Biochemist: The target is subunit F of the bacterial Na(+)-translocating NADH-quinone reductase.

Target sequence: METKSTMTREEIHDFGVQIVYEEMVKEGYEILGANPSPAVTPQIVARKNGKLCFVVVRTDVYPNKGRLADDREFFYNLEHAERNNAVCYFAGIGICNAAATDAGDEAAMGVPVRDAGFYVDFDGLKVMTTLDRAGAANGSGQPG

Starting minibinder: MAWKWELEERKNGYVVSMIHIETGKKLMAIVPFSKDDTPEEKERKKERALELGKRYVEYQDRKQ

Structure prediction before any mutation:
């Protein structure tokens, strides 16, 4: 039996970005570029039906999901997308060590292990807006 | 509860997706490939991914 090791925070985040990337391809997005680093904005640039899309990805481990830390981070990413005439989406990813659920070990569920299998909590792309309804009726505030 | 199921072989692993028909909640279970996986090892990982998906749905249903 292979010895398995705990994933680093960077590996967990890269995995989450990869999941979002692959889900977007499945949904018909043309991926134009990707940079998983959370120090840049966005993590994924894509296009669908002539619309440029910027996707901000954050990851966390069970029982949490990735989130934007505060309003400053939220608006920084949103305004960057708007300057580029892109729709801004948020993708929050939760990663769980699936093998830990067999042992009933809640703490271990939050410690992803390479090759152990994973449960993933991802509710799709969420449009980022300032709650202005003017664009929502035209599809600019929603994915797909 | 009724869940819609899909199994997909991706470049880096098997993904089982489960979408709750009433709520639209999406759950995923993923078993990654190792660099040196043989065809037999990949087939076992496919079975593993399906089993993980079943366990995940059961776990979610029990939480209410």
């Amino acid at each position: 039996m292979e010895t398995k090791s705990t994933m680093t925070r960077e590996e967990i985040h890269d995995f989450g970005v990869q999941i979002v990337y692959e889900e977007m391809v499945k949904e018909g997005y043309e991926i134009l570029g990707a940079n998983p680093s959370p120090a840049v904005t966005p993590q994924i640039v894509a296009r669908k039906n002539g619309k440029l899309c910027f996707v901000v990805v954050r990851t966390d481990v069970y029982p949490n999901k990735g989130r934007l830390a505060d309003d400053r981070e939220f608006f920084y990413n949103l305004e960057h997308a708007e300057r580029n005439n892109a729709v801004c989406y948020f993708a929050g990813i939760g990663i769980c060590n699936a093998a830990a659920t067999d042992a009933g070990d809640e703490a271990a569920m939050g410690v992803p292990v390479r090759d152990a299998g994973f449960y993933v909590d991802f509710d799709g792309l969420k449009v980022m807006t300032t709650l202005d309804r003017a664009g929502a009726a035209n599809g600019s505030g929603q994915p797909g | 509860m009724a869940w819609k199921w899909e199994l997909e072989e991706r470049k880096n692993g098997y993904v089982v997706s489960m979408i709750h028909i009433e709520t639209g909640k999406k759950l995923m279970a993923i078993v990654p490939f190792s660099k040196d996986d043989t065809p037999e090892e990949k087939e076992r990982k496919k079975e593993r991914a399906l089993e993980l998906g079943k366990r995940y749905v059961e776990y979610q249903d029990r939480k209410q």

Structural biologist: All structures here are computer models, and every effect on binding is predicted from them rather than measured.

Biochemist: The first step is Lys35→Pro, in a binder loop with no steady target contact. Where does it land relative to the starting design?

Structural biologist: On par, as predicted. Proline makes no steady contact either. The starting design remains the current lead.

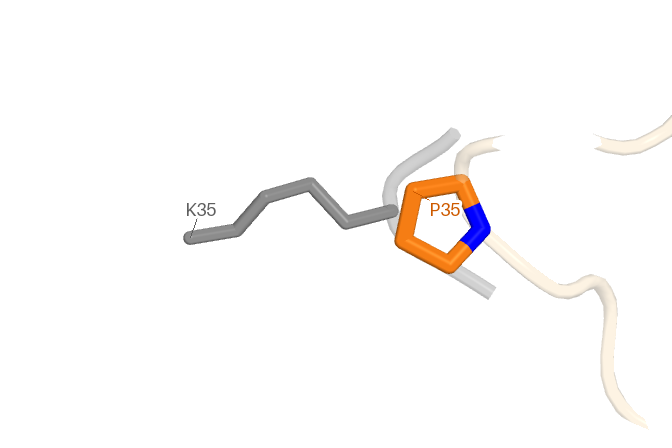
Lys35→Pro, with no target residue near enough to draw; close-ups show old side chains in gray, new ones in orange and target residues in blue. Dashes in these pictures mark polar contacts in a single prediction; only those that persist from model to model count as bonds in the text.

Biochemist: Leu52, on the binder's helix, rests against the target's Ala98 and Tyr119. What does Leu52→Phe do to predicted binding?

Structural biologist: Nothing much. The ring meets the same two residues, while binder Ala29 loses touch with Tyr119. Extra bulk seems to buy nothing, so leucine stays.

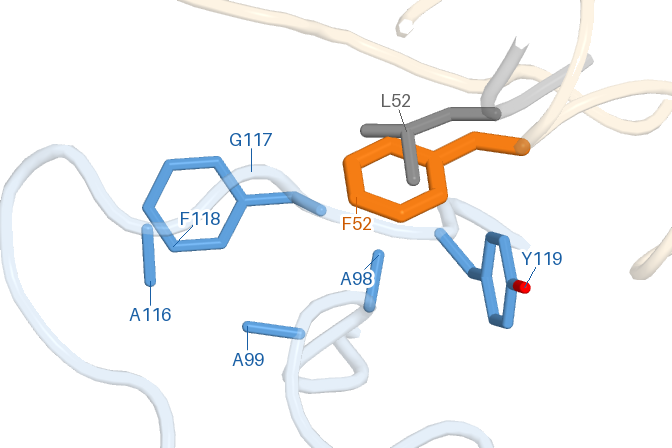
Leu52→Phe beside target Ala98 and Tyr119.

Biochemist: The binder's Lys26, on strand three, forms a salt bridge with target Glu23 but sits near the target's own Lys26. Would I regret ordering Lys26→Tyr?

Structural biologist: Probably; predicted binding gets worse. Tyrosine hydrogen-bonds to Glu23 and lies against it and target Phe122, where the backbones also pair. But the salt bridge goes, as does one between binder Lys25 and target Asp123. This acidic patch likely prefers a positive charge.

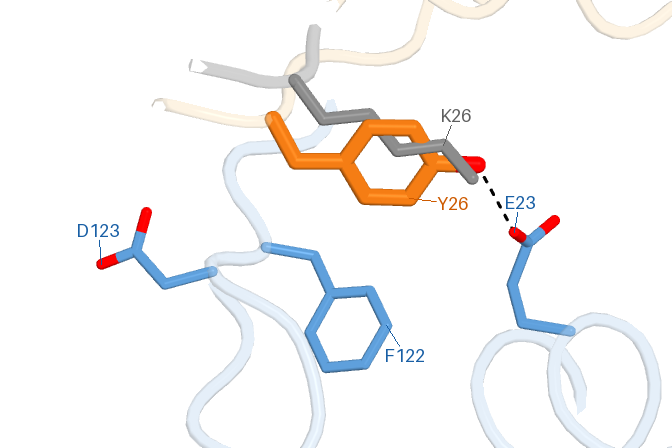
Lys26→Tyr with target Glu23, Phe122 and Asp123.

Biochemist: Arg48, on the binder's helix, only grazes target Ala99, Asp102 and Ala116. What happens with Arg48→Lys?

Structural biologist: Predicted binding stays put. Lysine forms a salt bridge with Asp102, and binder Leu27 meets target Asp121, apparently for little gain. Arginine stays.

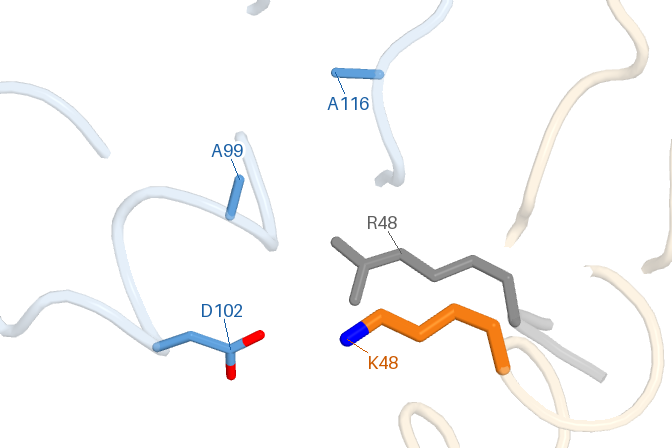
Arg48→Lys near target Ala99, Asp102 and Ala116.

Biochemist: Back to the leucine against target Ala98 and Tyr119. Does Leu52→Arg help, hurt or neither?

Structural biologist: Neither, in the model. Arginine keeps that packing, pairs with target Asp102 and adds hydrogen bonds to Tyr119 and the target's Ala116 backbone. Binder Ile30 loses target Phe15, though, and shielding a charge from water may offset the new bonds. The edit is dropped.

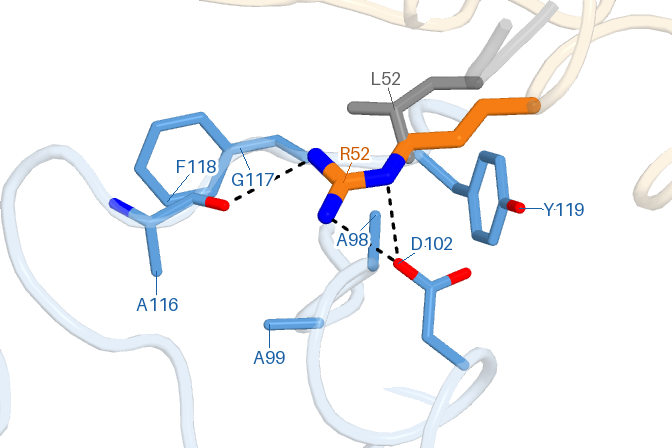
Leu52→Arg among target Ala98, Asp102, Ala116 and Tyr119.

Biochemist: Met28, on the binder's third strand, nestles against target Ile19, Glu23 and Val120, and pairs backbones with Val120. Where does Met28→Arg land against the current lead?

Structural biologist: Below it, by prediction. Arginine keeps the backbone pairing, forms a salt bridge with Glu23 and reaches target Phe122, but gives up the packing on Ile19 and Val120. Covering those hydrophobic residues probably matters more than another charge pair.

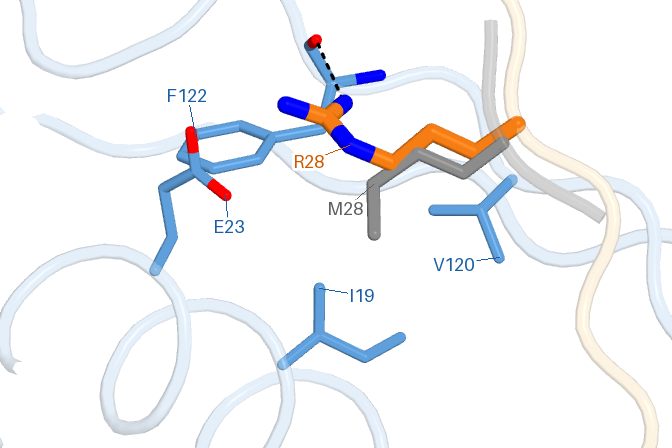
Met28→Arg with target Ile19, Glu23, Val120 and Phe122.

Biochemist: Glu6, on the binder's first strand, has a salt bridge to target Lys26. What's the effect of Glu6→Gln?

Structural biologist: Neutral, computationally. Glutamine hydrogen-bonds to the same lysine, so the charge looks dispensable. The current lead stands.

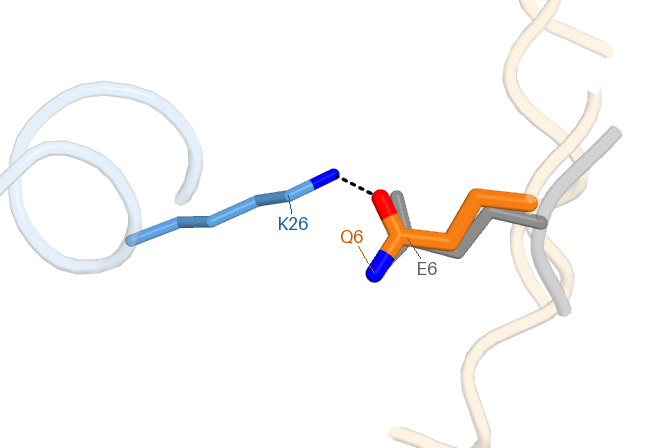
Glu6→Gln facing target Lys26.

Biochemist: Gln60, on the binder's helix, has no lasting contact with the target. Is Gln60→Tyr an order I'd regret?

Structural biologist: No, it improves predicted binding, and this becomes the current lead. Tyrosine has no lasting contact either. Elsewhere, binder Lys25 settles against target Asp123 and binder Ala29 leaves target Tyr119, but those shifts don't clearly explain the gain.

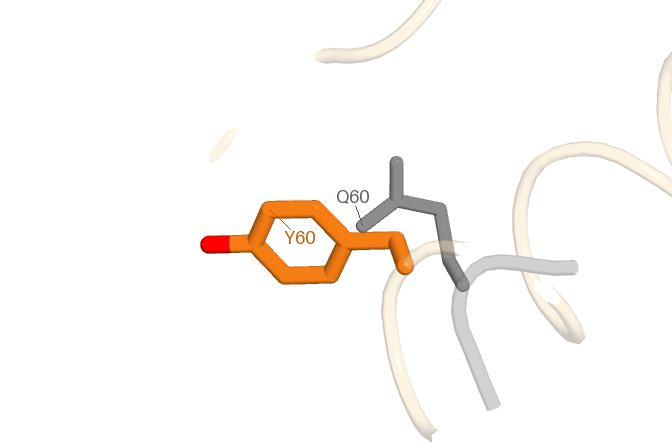
Gln60→Tyr, with no target residue near enough to draw.

Biochemist: Glu8, on the binder's first strand, also pairs with target Lys26. What happens to binding if Glu8→Ala goes in?

Structural biologist: It's expected to hold steady. Alanine loses the contact, perhaps cheaply because water already weakens exposed salt bridges. Glutamate stays.

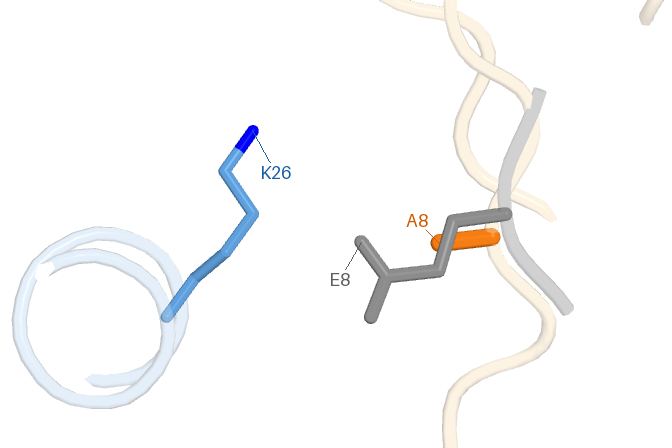
Glu8→Ala near target Lys26.

Biochemist: And Glu6→Val, replacing the binder's other partner for that lysine: helpful, harmful or neutral?

Structural biologist: Neutral in the prediction. Valine makes no steady contact, and binder Tyr56 slips off target Val120. Either glutamate seems expendable on its own, though neither edit is kept.

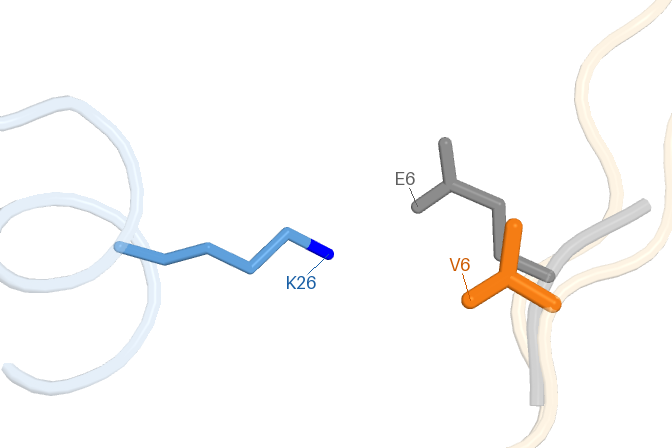
Glu6→Val near target Lys26.

Biochemist: Asn12, in a binder loop, just brushes target Gln18. How does Asn12→His compare with the current lead?

Structural biologist: The models put them level. Histidine skims target Glu22 instead, probably too lightly to matter, so asparagine remains.

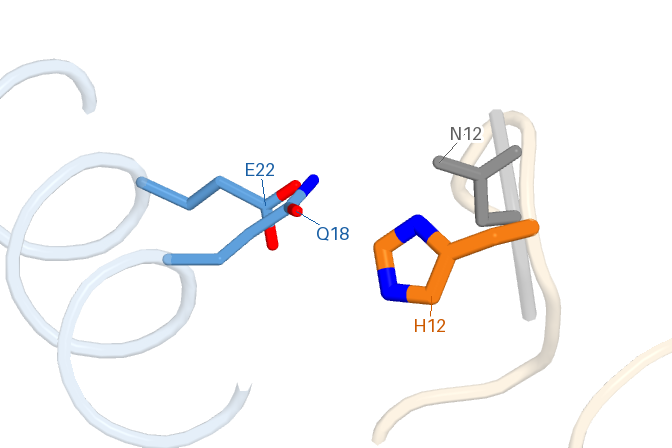
Asn12→His near target Gln18 and Glu22.

Biochemist: In the current lead, binder Arg48 forms a salt bridge with target Asp102. Your verdict on Arg48→Gly?

Structural biologist: Neutral, as computed. Glycine loses the contact. Like the lysine result, that suggests this position contributes little. The edit isn't carried forward.

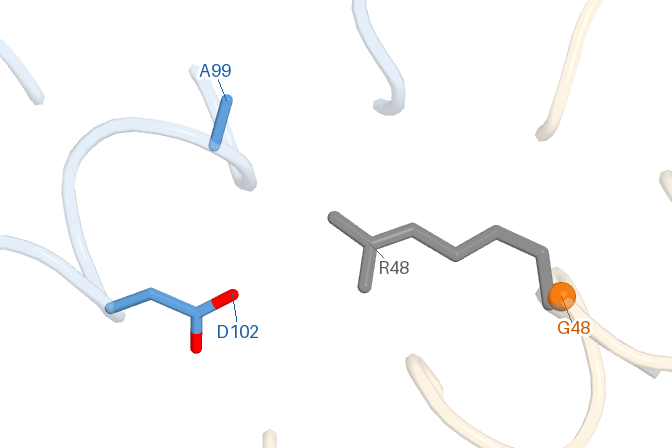
Arg48→Gly near target Ala99 and Asp102.

Biochemist: Binder Lys26 now has its salt bridge to target Glu23 and a backbone hydrogen bond with target Phe122. Would I be sorry to order Lys26→Arg?

Structural biologist: No, predicted binding improves, and the current lead now carries Gln60→Tyr/Lys26→Arg. Arginine bridges both Glu23 and Glu27 on the target, and lies against target Asp123 with a backbone hydrogen bond. Its broad guanidinium group probably serves two acids better than lysine's single amine can.

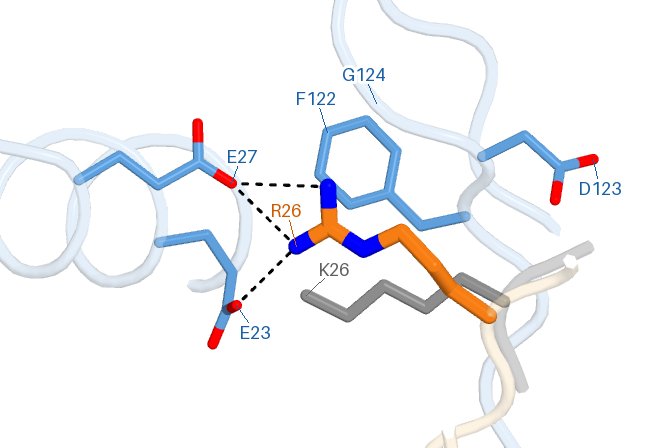
Lys26→Arg with target Glu23, Glu27, Phe122 and Asp123.

Biochemist: Binder Met28 still covers target Ile19, Glu23 and Val120. What does introducing Met28→Asn do?

Structural biologist: Predicted binding falls sharply. Asparagine keeps the backbone pairing and side-chain contact with Val120, but no longer reaches Ile19 or Glu23, and binder Tyr56 loses Val120. As with arginine, a polar group seems a poor substitute for hydrophobic cover. Methionine stays.

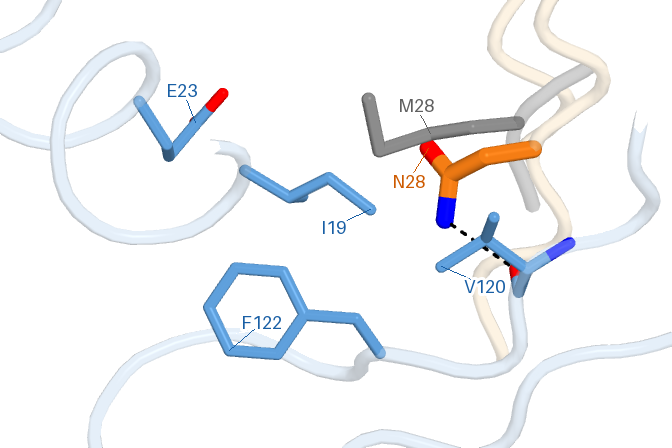
Met28→Asn with target Ile19, Glu23 and Val120.

Biochemist: Pro32, on the binder's third strand, sits against target Asp115, Ala116 and Phe118. How do you rate Pro32→Trp?

Structural biologist: As neutral for predicted binding. Tryptophan keeps Phe118 and reaches target Met7, Phe15 and Arg114, but leaves Asp115 and Ala116. It seems to trade one patch for another, so proline remains.

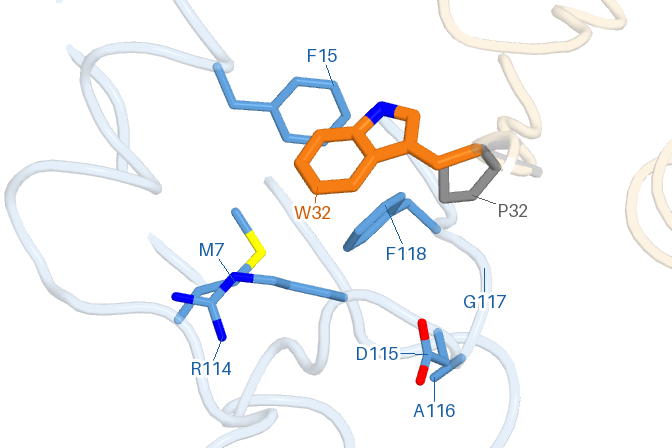
Pro32→Trp among target Met7, Phe15, Arg114, Asp115, Ala116 and Phe118.

Biochemist: Arg10, on the binder's first strand, lies along target Glu22 and forms salt bridges with it and Glu23, though target Lys26 is close. Where does Arg10→Ala land?

Structural biologist: Below the current lead in the predictions. Alanine hardly reaches Glu22 and both bridges vanish. Binder Met28 also loses Glu23, and binder Tyr56 loses target Val120. The arginine's attraction to the acids evidently outweighs any repulsion from the lysine.

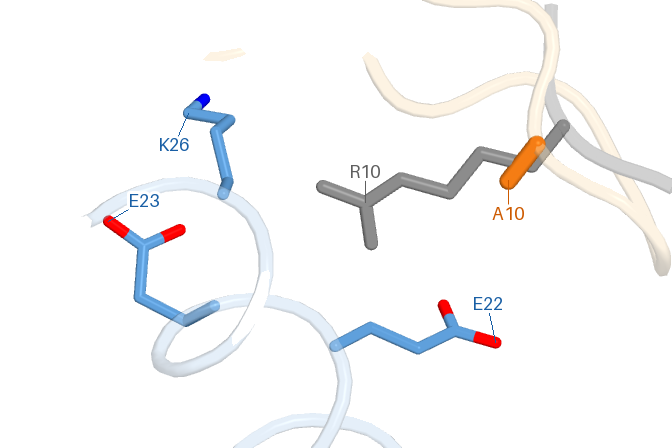
Arg10→Ala facing target Glu22, Glu23 and Lys26.

Biochemist: What about Arg10→Ile, replacing that same partner of target Glu22 and Glu23? In a word?

Structural biologist: Negative, and strongly so in the model. Isoleucine leans on Glu22 but can't pair with either acid, and binder Met28 again loses Glu23. Lost charge likely underlies both results, although the contacts don't explain why isoleucine costs so much. Arginine stays.

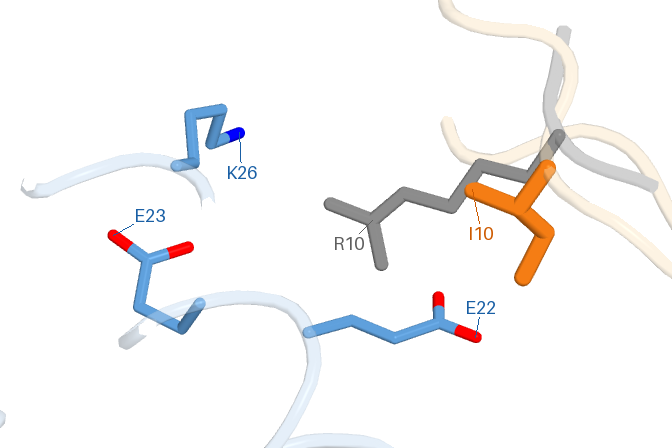
Arg10→Ile facing target Glu22, Glu23 and Lys26.

Biochemist: Glu6→Asp shortens the binder acid that pairs with target Lys26. Any regrets if I order it?

Structural biologist: Not really; predicted binding is about the same. Aspartate keeps the salt bridge, and the position appears tolerant, as with glutamine and valine. The current lead is unchanged.

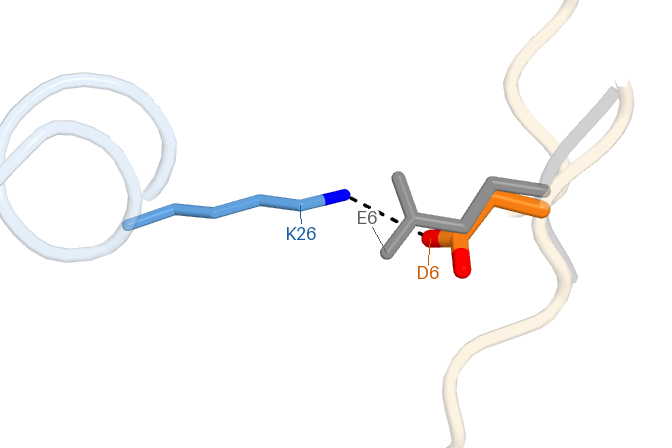
Glu6→Asp facing target Lys26.

Biochemist: Tyr59, on the binder's helix, hydrogen-bonds to target Tyr62. What happens to binding with Tyr59→Met?

Structural biologist: It's predicted to increase, so the edit is kept. Methionine tucks against target Thr101, Met109 and Tyr119. Binder Lys63 takes over the hydrogen bond to Tyr62, and binder Arg55 gains one to Thr101, while small contacts with target Ala116 and Gly117 are lost. A flexible hydrophobic side chain probably fits this surface better than the rigid ring.

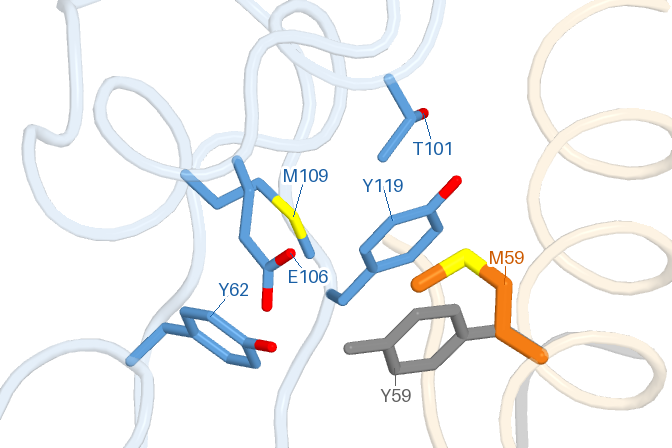
Tyr59→Met among target Tyr62, Thr101, Met109 and Tyr119.

Biochemist: Which design comes out best overall?

Structural biologist: The one with Lys26→Arg/Tyr59→Met/Gln60→Tyr. It is predicted to bind far better than the starting design, and its interface is modelled with confidence.

Final sequence: MAWKWELEERKNGYVVSMIHIETGKRLMAIVPFSKDDTPEEKERKKERALELGKRYVEMYDRKQ

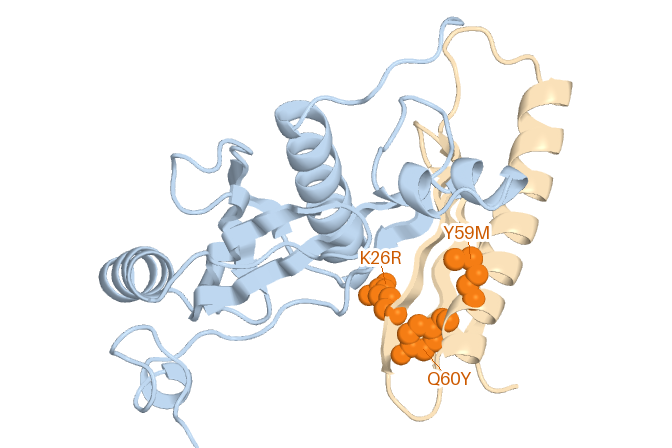
The final complex, with the target in pale blue, the binder in pale orange and side chains that differ from the start as orange spheres.

Biochemist: So what does this target want from a binder?

Structural biologist: The predictions favor a strand that pairs with the target's backbone at Phe118 and Val120, through binder positions 30 and 28, and covers the hydrophobic surface alongside. Position 28 wants a long nonpolar side chain such as methionine, over target Ile19 and Val120. Binder Ile30 extends that cover to target Phe15, though it was never varied.

They also favor positive charge facing the target's Glu22, Glu23 and Glu27, best supplied here by arginines at binder positions 10 and 26. On the binder's helix, Met59 joins Leu52 and Tyr56 around target Tyr119, and tyrosine is preferred at 60 for reasons that remain unclear.

Binder positions 6, 8, 12, 32, 35, 48 and 52 tolerate the single edits tried, and extra contacts alone promise no gain. What the predictions warn against is putting a polar or charged side chain at 28, or removing the positive charge at 10 or 26.